# Reading the interface between a minibinder and HypA

On HypA, a bacterial hydrogenase maturation factor, this minibinder covers a mostly helical surface where aromatic and aliphatic side chains lie among acidic ones. The binder lays two helices across it.

Target sequence: MHELSVTQGLVDMLVEEAEKRKVKKVTKVTVVIGELTGIESESVKFYFDILTENTVAEGAELVFKIVRAQFKCTQCGNVFERSNFTFKCPVCGGQGVLIDKRGKEFYIESIEVE

Starting binder: QGSLRVEVDLEYEARDGRVLRLELDAEFPRITDRDRRRAERSVEGFRRAARRSDDADEVLAMFELLKEYIERVKRRNGQ

Co-folded model of the target and the binder:
């Protein structure tokens, strides 16, 4: 249900902008998803295809860019990406903390139109 | 213009042990190429999304949306 509501919001913004610009057809949409959002791209794709029925974005190709979170070890300073469900530093085992809120993105980066 | 048969027969097991049986069988004796491609895309999209999900209530919601969509396509093609 979370993916449905966020995808509906994304579709509403896309269709509104496309209609405002008098776009005939949206052919491709590139969506950025941060890994920390918990948003599954396959669910977004499924909802998008249904929610765009009878809109200018119907049938558009979806391309996803996944943004990895980065962590810094509080013990040794190593910067790493989470390889698992742990925040432990792969070098020293110390606790990692998130850098700059990277990985929490969900937005449309670009569209292609006719 | 051609024909299409949509068949979903999926047993989904959630991480909480709940098991769902999801069945859809729809036949379109006559369907436009556009609607055929979109129906096929939506069915495949459902299968891919369900495979990734560990939430039975979400899978059920997706399946209901898929069924409603397939009914609209059916109606649109004179079914």
């Amino acid at each position: 249900m979370h993916e449905l509501s966020v995808t509906q919001g994304l579709v509403d913004m896309l269709v509104e902008e496309a209609e405002k610009r008098k776009v005939k057809k949206v052919t491709k949409v590139t969506v950025v998803i941060g890994e920390l959002t918990g948003i599954e791209s396959e669910s977004v794709k499924f909802y998008f295809d249904i929610l765009t029925e009878n809109t200018v974005a119907e049938g558009a190709e979806l391309v996803f860019k996944i943004v990895r979170a980065q962590f810094k070890c509080t013990q040794c300073g190593n910067v790493f990406e989470r390889s698992n469900f742990t925040f432990k530093c792969p070098v020293c085992g110390g606790q990692g903390v998130l850098i700059d809120k990277r990985g929490k993105e969900f937005y449309i980066e670009s569209i292609e139109v006719e | 213009q051609g024909s299409l048969r949509v068949e979903v027969d999926l047993e989904y097991e959630a991480r909480d042990g709940r098991v769902l049986r999801l069945e859809l069988d729809a036949e379109f004796p006559r369907i436009t190429d556009r609607d055929r491609r979109r129906a096929e895309r939506s069915v495949e999209g459902f299968r891919r999304a369900a495979r990734r999900s560990d939430d039975a209530d979400e899978v059920l919601a997706m399946f209901e949306l898929l069924k409603e969509y397939i009914e609209r396509v059916k109606r649109r093609n004179g079914q």

At the outset, the binder's first helix offers arginines to the target's E40, E42, D49 and E58. Its second helix rests against the target's F46 and Y47 and extends to E53.

Every structure and binding effect here is predicted in silico, not measured. Each variant is built from and compared with the working design, the best one so far, and edits always refer to binder residues.

## The acidic rim and the hydrophobic patch beside it

Is R41M predicted to be beneficial, detrimental or neutral?

Result: Strongly detrimental. In the starting design, binder R41 forms a salt bridge with target D49 and hydrogen bonds to the backbone of G59 and A60. Methionine can do neither, which may contribute, but the variant has no reliable pose to show what goes wrong.

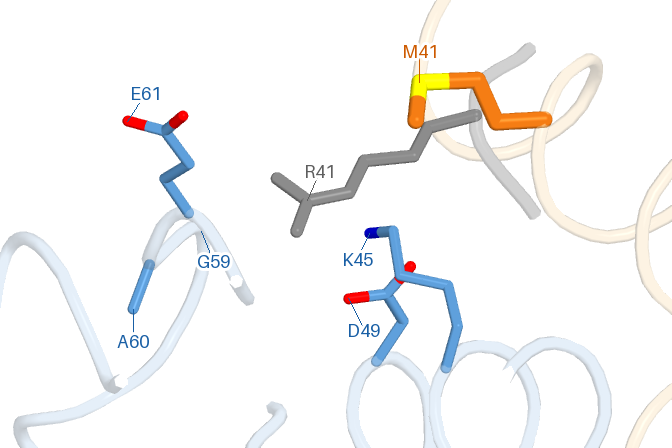
R41M beside target D49, G59 and A60, with the old side chain gray, the new one orange and target residues blue. Here and below, any dashes link polar atoms that lie close in one sampled model; some don't hold up in repeat predictions, and the text doesn't count them.

Does predicted binding go up, go down or stay flat after D25E/L65M?

Result: Up, by a large margin. Binder L65 touches target Y47, while the longer, more flexible methionine also reaches L4 and I50. Binder E58 gains a hydrogen bond to the backbone of target M1. Position 25 makes no lasting contact either way, so fuller hydrophobic packing at 65 is the likelier cause, though neither edit is tested alone. This variant becomes the working design.

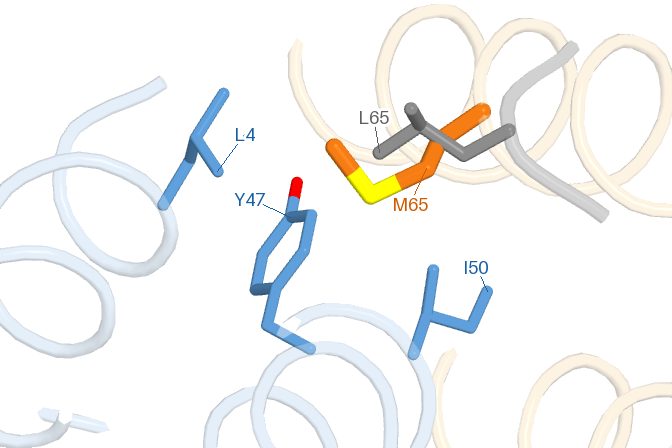
L65M with target L4, Y47 and I50.

How does R38S affect the modelled bound state?

Result: It is greatly destabilised. Binder R38 pairs with target E58, lies against E53 and E58, and hydrogen bonds to the backbone of D49. Serine is probably too short to cover this stretch, and no dependable pose emerges.

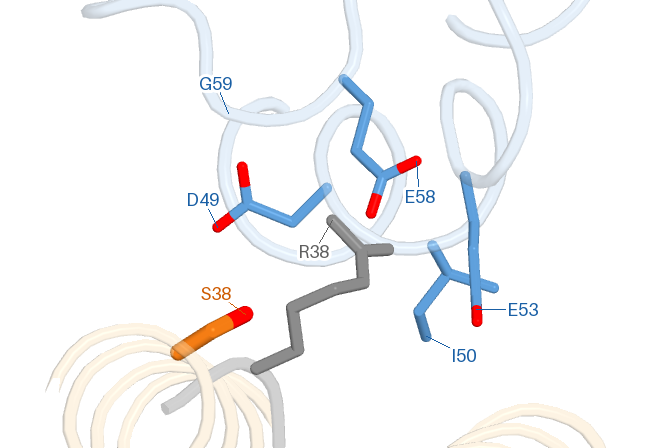
R38S with target D49, E53 and E58.

Is R38K/F46V predicted to be a stronger or weaker binder than the working design?

Result: Much weaker. Lysine keeps the charge at binder position 38 but lacks arginine's flat, hydrogen-bonding tip. Valine removes the ring that binder F46 sets against the target's own F46. The complex cannot be modelled with confidence, and either edit could be responsible.

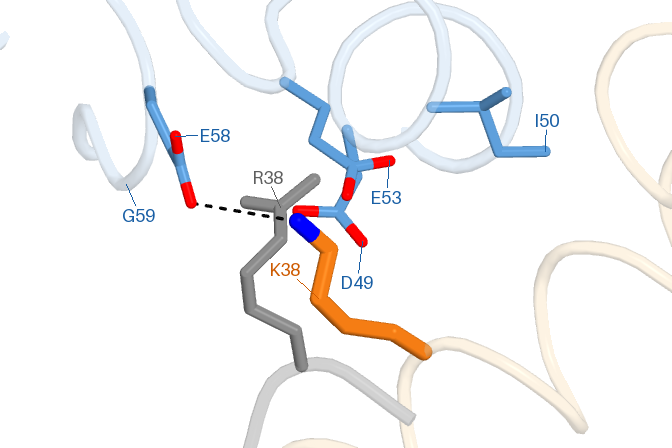
R38K with target D49, E53 and E58.

## Around the aromatic centre and its borders

Would one expect F46L/E58F to bind better or less well than the working design?

Result: Far weaker binding is expected. Binder F46 again loses its ring. Binder E58 sits near the like-charged target E3, but also hydrogen bonds to Y47 and the M1 backbone, which phenylalanine's side chain cannot do. Without a trustworthy pose, the effects of these edits stay entangled.

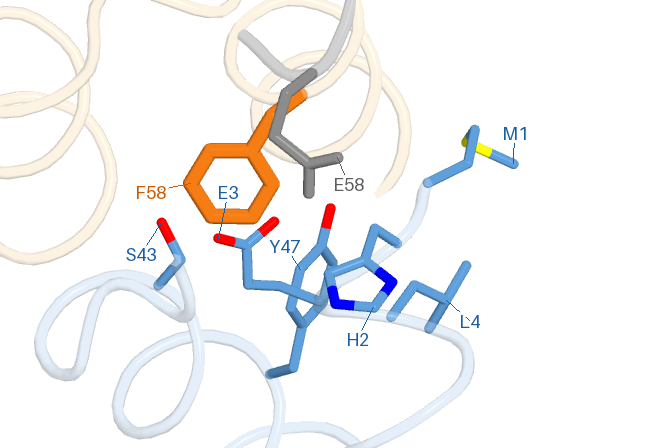
E58F, laid onto the earlier design's pose, with target M1, E3 and Y47.

Is predicted binding lower or higher after R34Y/M62H?

Result: Much lower. Binder R34 pairs with target E58 and hydrogen bonds to N54, while binder M62 nestles against target S43, F46 and Y47. The edits remove a charge at the rim and put a rigid, polar ring into a largely hydrophobic spot. Either might hurt, and the variant finds no clear placement.

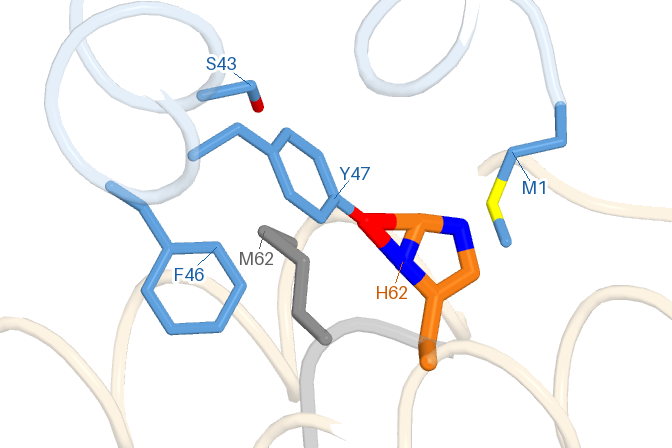
M62H with target S43, F46 and Y47.

Which label fits F46Y/Y69G in the predictions: beneficial, detrimental or neutral?

Result: Highly detrimental. Tyrosine adds a hydroxyl to the binder ring that meets target F46. Glycine removes the side chain lying against target E53 and also tends to loosen helices. The pose is too uncertain to separate these possibilities.

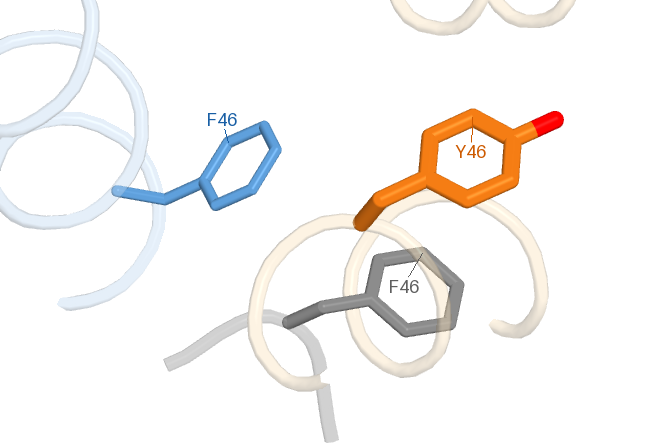
Binder F46Y facing target F46.

Up, down or flat: where does computed binding go after A49Y/Y69A?

Result: Sharply down. Binder A49 fits against target E42, whereas tyrosine only grazes E40, E42 and S43. At binder position 69, alanine gives up the contact with target E53 and just brushes I50. Binder M62 also loses target S43, and binder L66 loses target F46, suggesting that the pair of edits unseats the second helix.

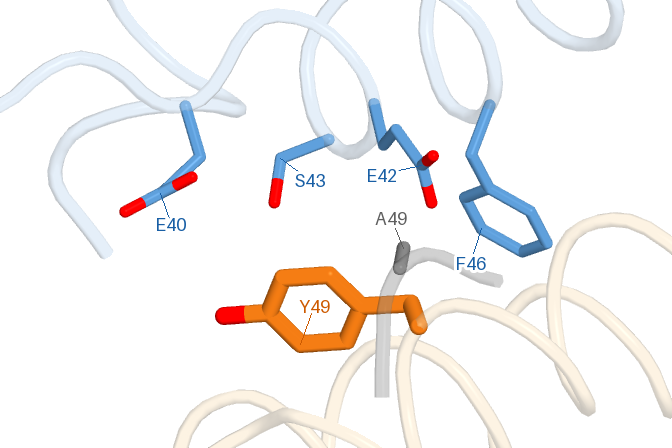
A49Y with target E40, E42 and S43.

What happens to the predicted bound state with R38I?

Result: It is about as stable as before. Isoleucine gives up the salt bridge to target E58 and the hydrogen bond to the D49 backbone, but packs against E58 and G59. Nearby, binder R34 settles against target E58 and binder R37 bonds to the G59 backbone, although the binder loses some contacts with target E40 and Y47.

A positive charge at 38 is therefore dispensable here. Since serine fares so poorly, side-chain bulk may be what counts. The working design keeps R38.

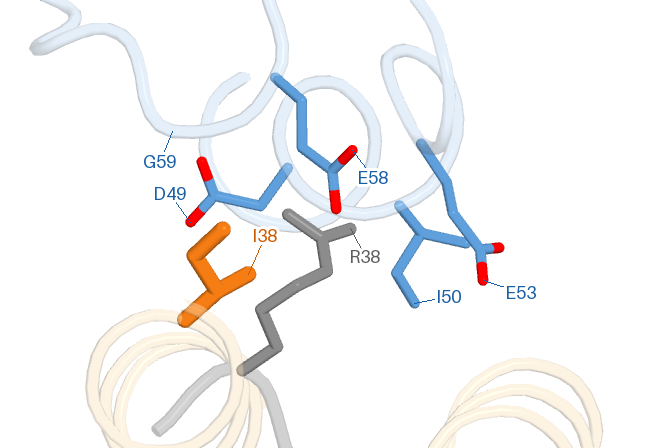
R38I with target E53, E58 and G59.

## From the target's N-terminus across to I50

Does E58L make a stronger or a weaker binder in the model?

Result: A stronger one. Binder E58 hydrogen bonds to target M1 and Y47, but holds a negative charge close to target E3. Leucine forgoes those bonds and packs against target E3, E40, S43 and Y47. Elsewhere, binder R38 gains a salt bridge to target E53, and binder S53 replaces R52 as a partner for target E40.

Relief of repulsion plus a good fit plausibly explains the gain. The earlier variant with phenylalanine here also carried F46L, so it is no clean comparison. E58L joins the working design.

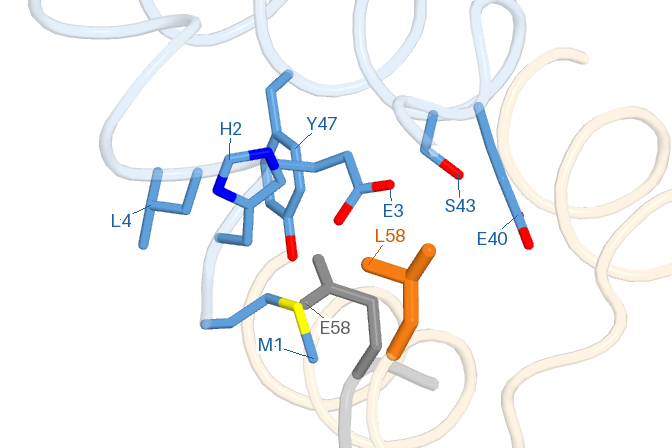
E58L with target E3, E40, S43 and Y47.

Would one anticipate better or poorer binding from R48I/A61W?

Result: Much poorer binding is anticipated. Isoleucine cannot keep the salt bridge from binder R48 to target E42. Binder A61 only skims target M1 and Y47, and there may be too little room for tryptophan. No convincing pose is available to tell which matters more.

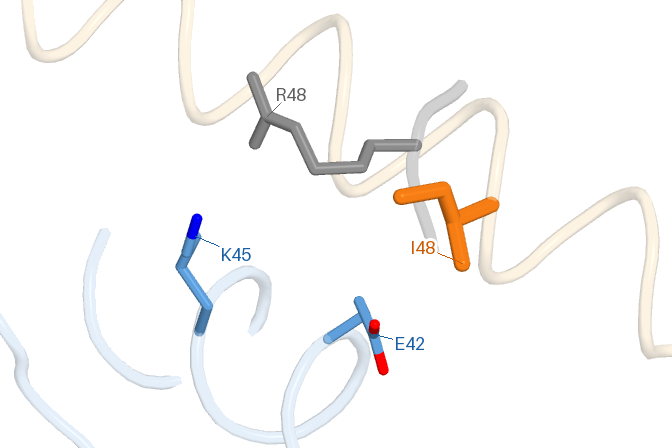
R48I with target E42 and K45.

After R38E/M62L, is modelled binding higher or lower?

Result: Far lower. Binder R38 now pairs with both target E53 and E58, so glutamate would face like charges. Branched leucine may also fit less well than binder M62 against target S43, F46 and Y47. Repulsion is a reasonable guess, but the edits come together and the pose is unresolved.

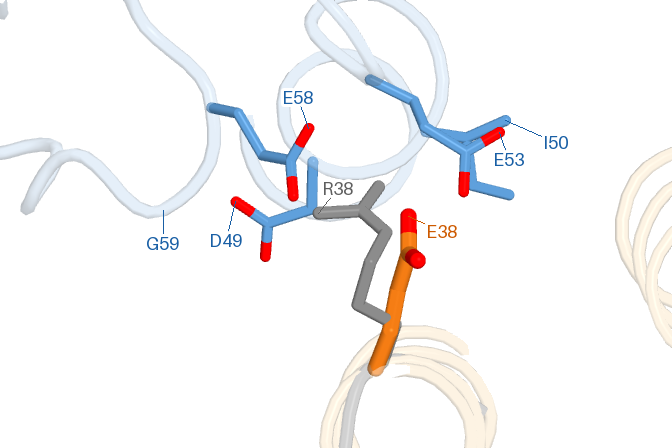
R38E, laid onto the earlier design's pose, with target D49, E53 and E58.

Is the computed effect of S42F beneficial, detrimental or neutral?

Result: Detrimental. Binder S42 makes only glancing contact with target F46 and I50, and phenylalanine packs against D49 and I50. However, binder L66 loses target F46, and binder R38 loses its bond to the D49 backbone. The large ring may buy its local contacts by shifting the rest of the interface.

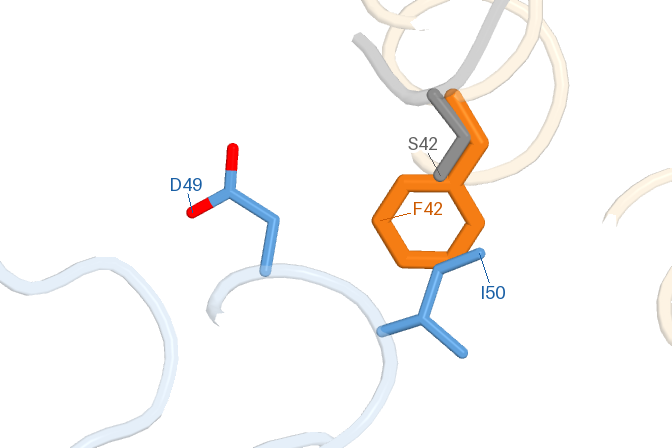
S42F with target D49 and I50.

Is predicted binding up, down or flat after S42A/M65F?

Result: Up. Alanine at binder position 42 rests on target I50 without adding bulk, and it suits a helix. At 65, phenylalanine keeps methionine's contacts with target L4, Y47 and I50, and trades L51 for F46. Binder R38 gains a hydrogen bond to target N54, while losing its bond to the D49 backbone and its packing against E58.

A small residue at 42 and an aromatic one at 65 appear to fit the hydrophobic patch, though the credit cannot be divided. Both edits are carried forward.

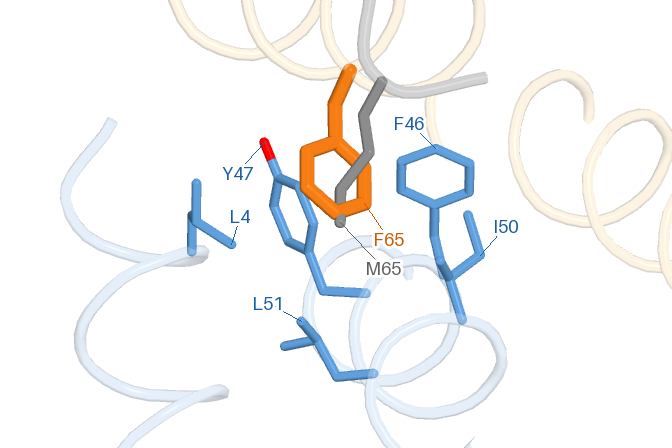
M65F with target L4, F46, Y47 and I50.

## Arginines at the periphery

How would you characterise the impact of R41A on the computed bound state?

Result: It is essentially unaltered. Binder R41 pairs with target D49 and touches G59, but also sits near the positive K45. Alanine makes no steady contact, while binder F65 picks up target L51.

The salt bridge is apparently optional in this design, so its loss alone is a doubtful explanation for R41M. The interface has changed since then, and the contacts do not settle the difference. R41 stays.

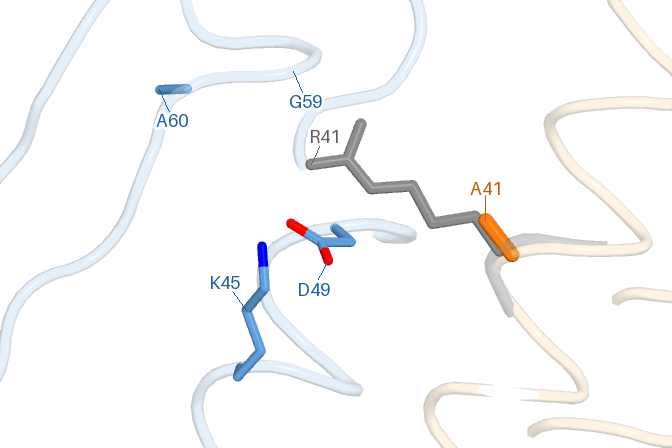
R41A with target K45, D49 and G59.

Is R15N/D57T expected to be a stronger or weaker binder than the working design?

Result: Neither; comparable binding is expected. Binder R15, in a loop, leans on target F85, and asparagine lets that contact go. Position 57 has no persistent partner before or after, and binder D54 loses a backbone hydrogen bond to target E40. These outlying contacts seem to add little, and the edits are not kept.

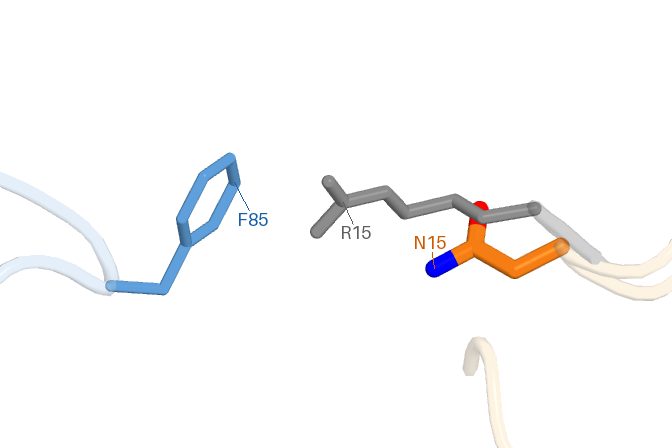
R15N with target F85.

Is R34A predicted to bind better or less well than the working design?

Result: Similar binding is predicted. Alanine drops the salt bridge from binder R34 to target E58, and binder R38 loses its pairing with target E53. Exposed salt bridges compete with water and often contribute little, which may explain the tolerance. The working design is unchanged.

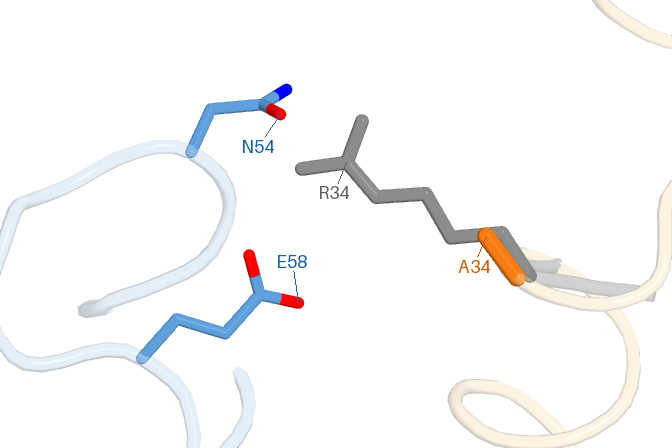
R34A with target N54 and E58.

## What this surface asks of a binder

The best design carries D25E/S42A/E58L/L65F and is predicted to bind far better than the start, with a confidently modelled interface.

Final binder: QGSLRVEVDLEYEARDGRVLRLELEAEFPRITDRDRRRAERAVEGFRRAARRSDDADLVLAMFEFLKEYIERVKRRNGQ

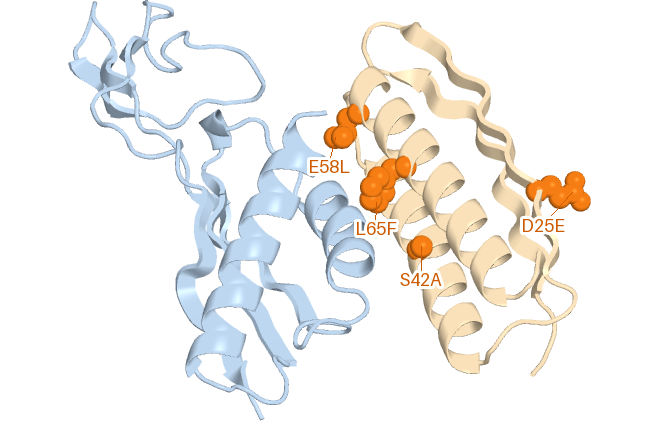
The final complex, with the target pale blue, the binder pale orange and side chains that differ from the start as orange spheres.

The predictions favor close hydrophobic packing on the target's L4, F46, Y47 and I50. On the binder, that means methionine or phenylalanine at 65, the latter paired with a small alanine at 42, and leucine at 58 beside target E3. Binder F46, M62 and Y69 look worth preserving: every variant that changes them is predicted to bind far worse, though each also carries another edit.

At the acidic rim, the predictions favor a substantial side chain at binder position 38, with arginine and isoleucine both serving. Arginines 15, 34 and 41 each appear dispensable in the final design, despite the poor showing of methionine at 41 early on.

The predictions argue against serine at binder position 38, a bulky ring at 42 and an acid at 58. More tentatively, because the evidence comes from paired edits, they also discourage an acid at 38 and large rings in place of the alanines at 49 and 61.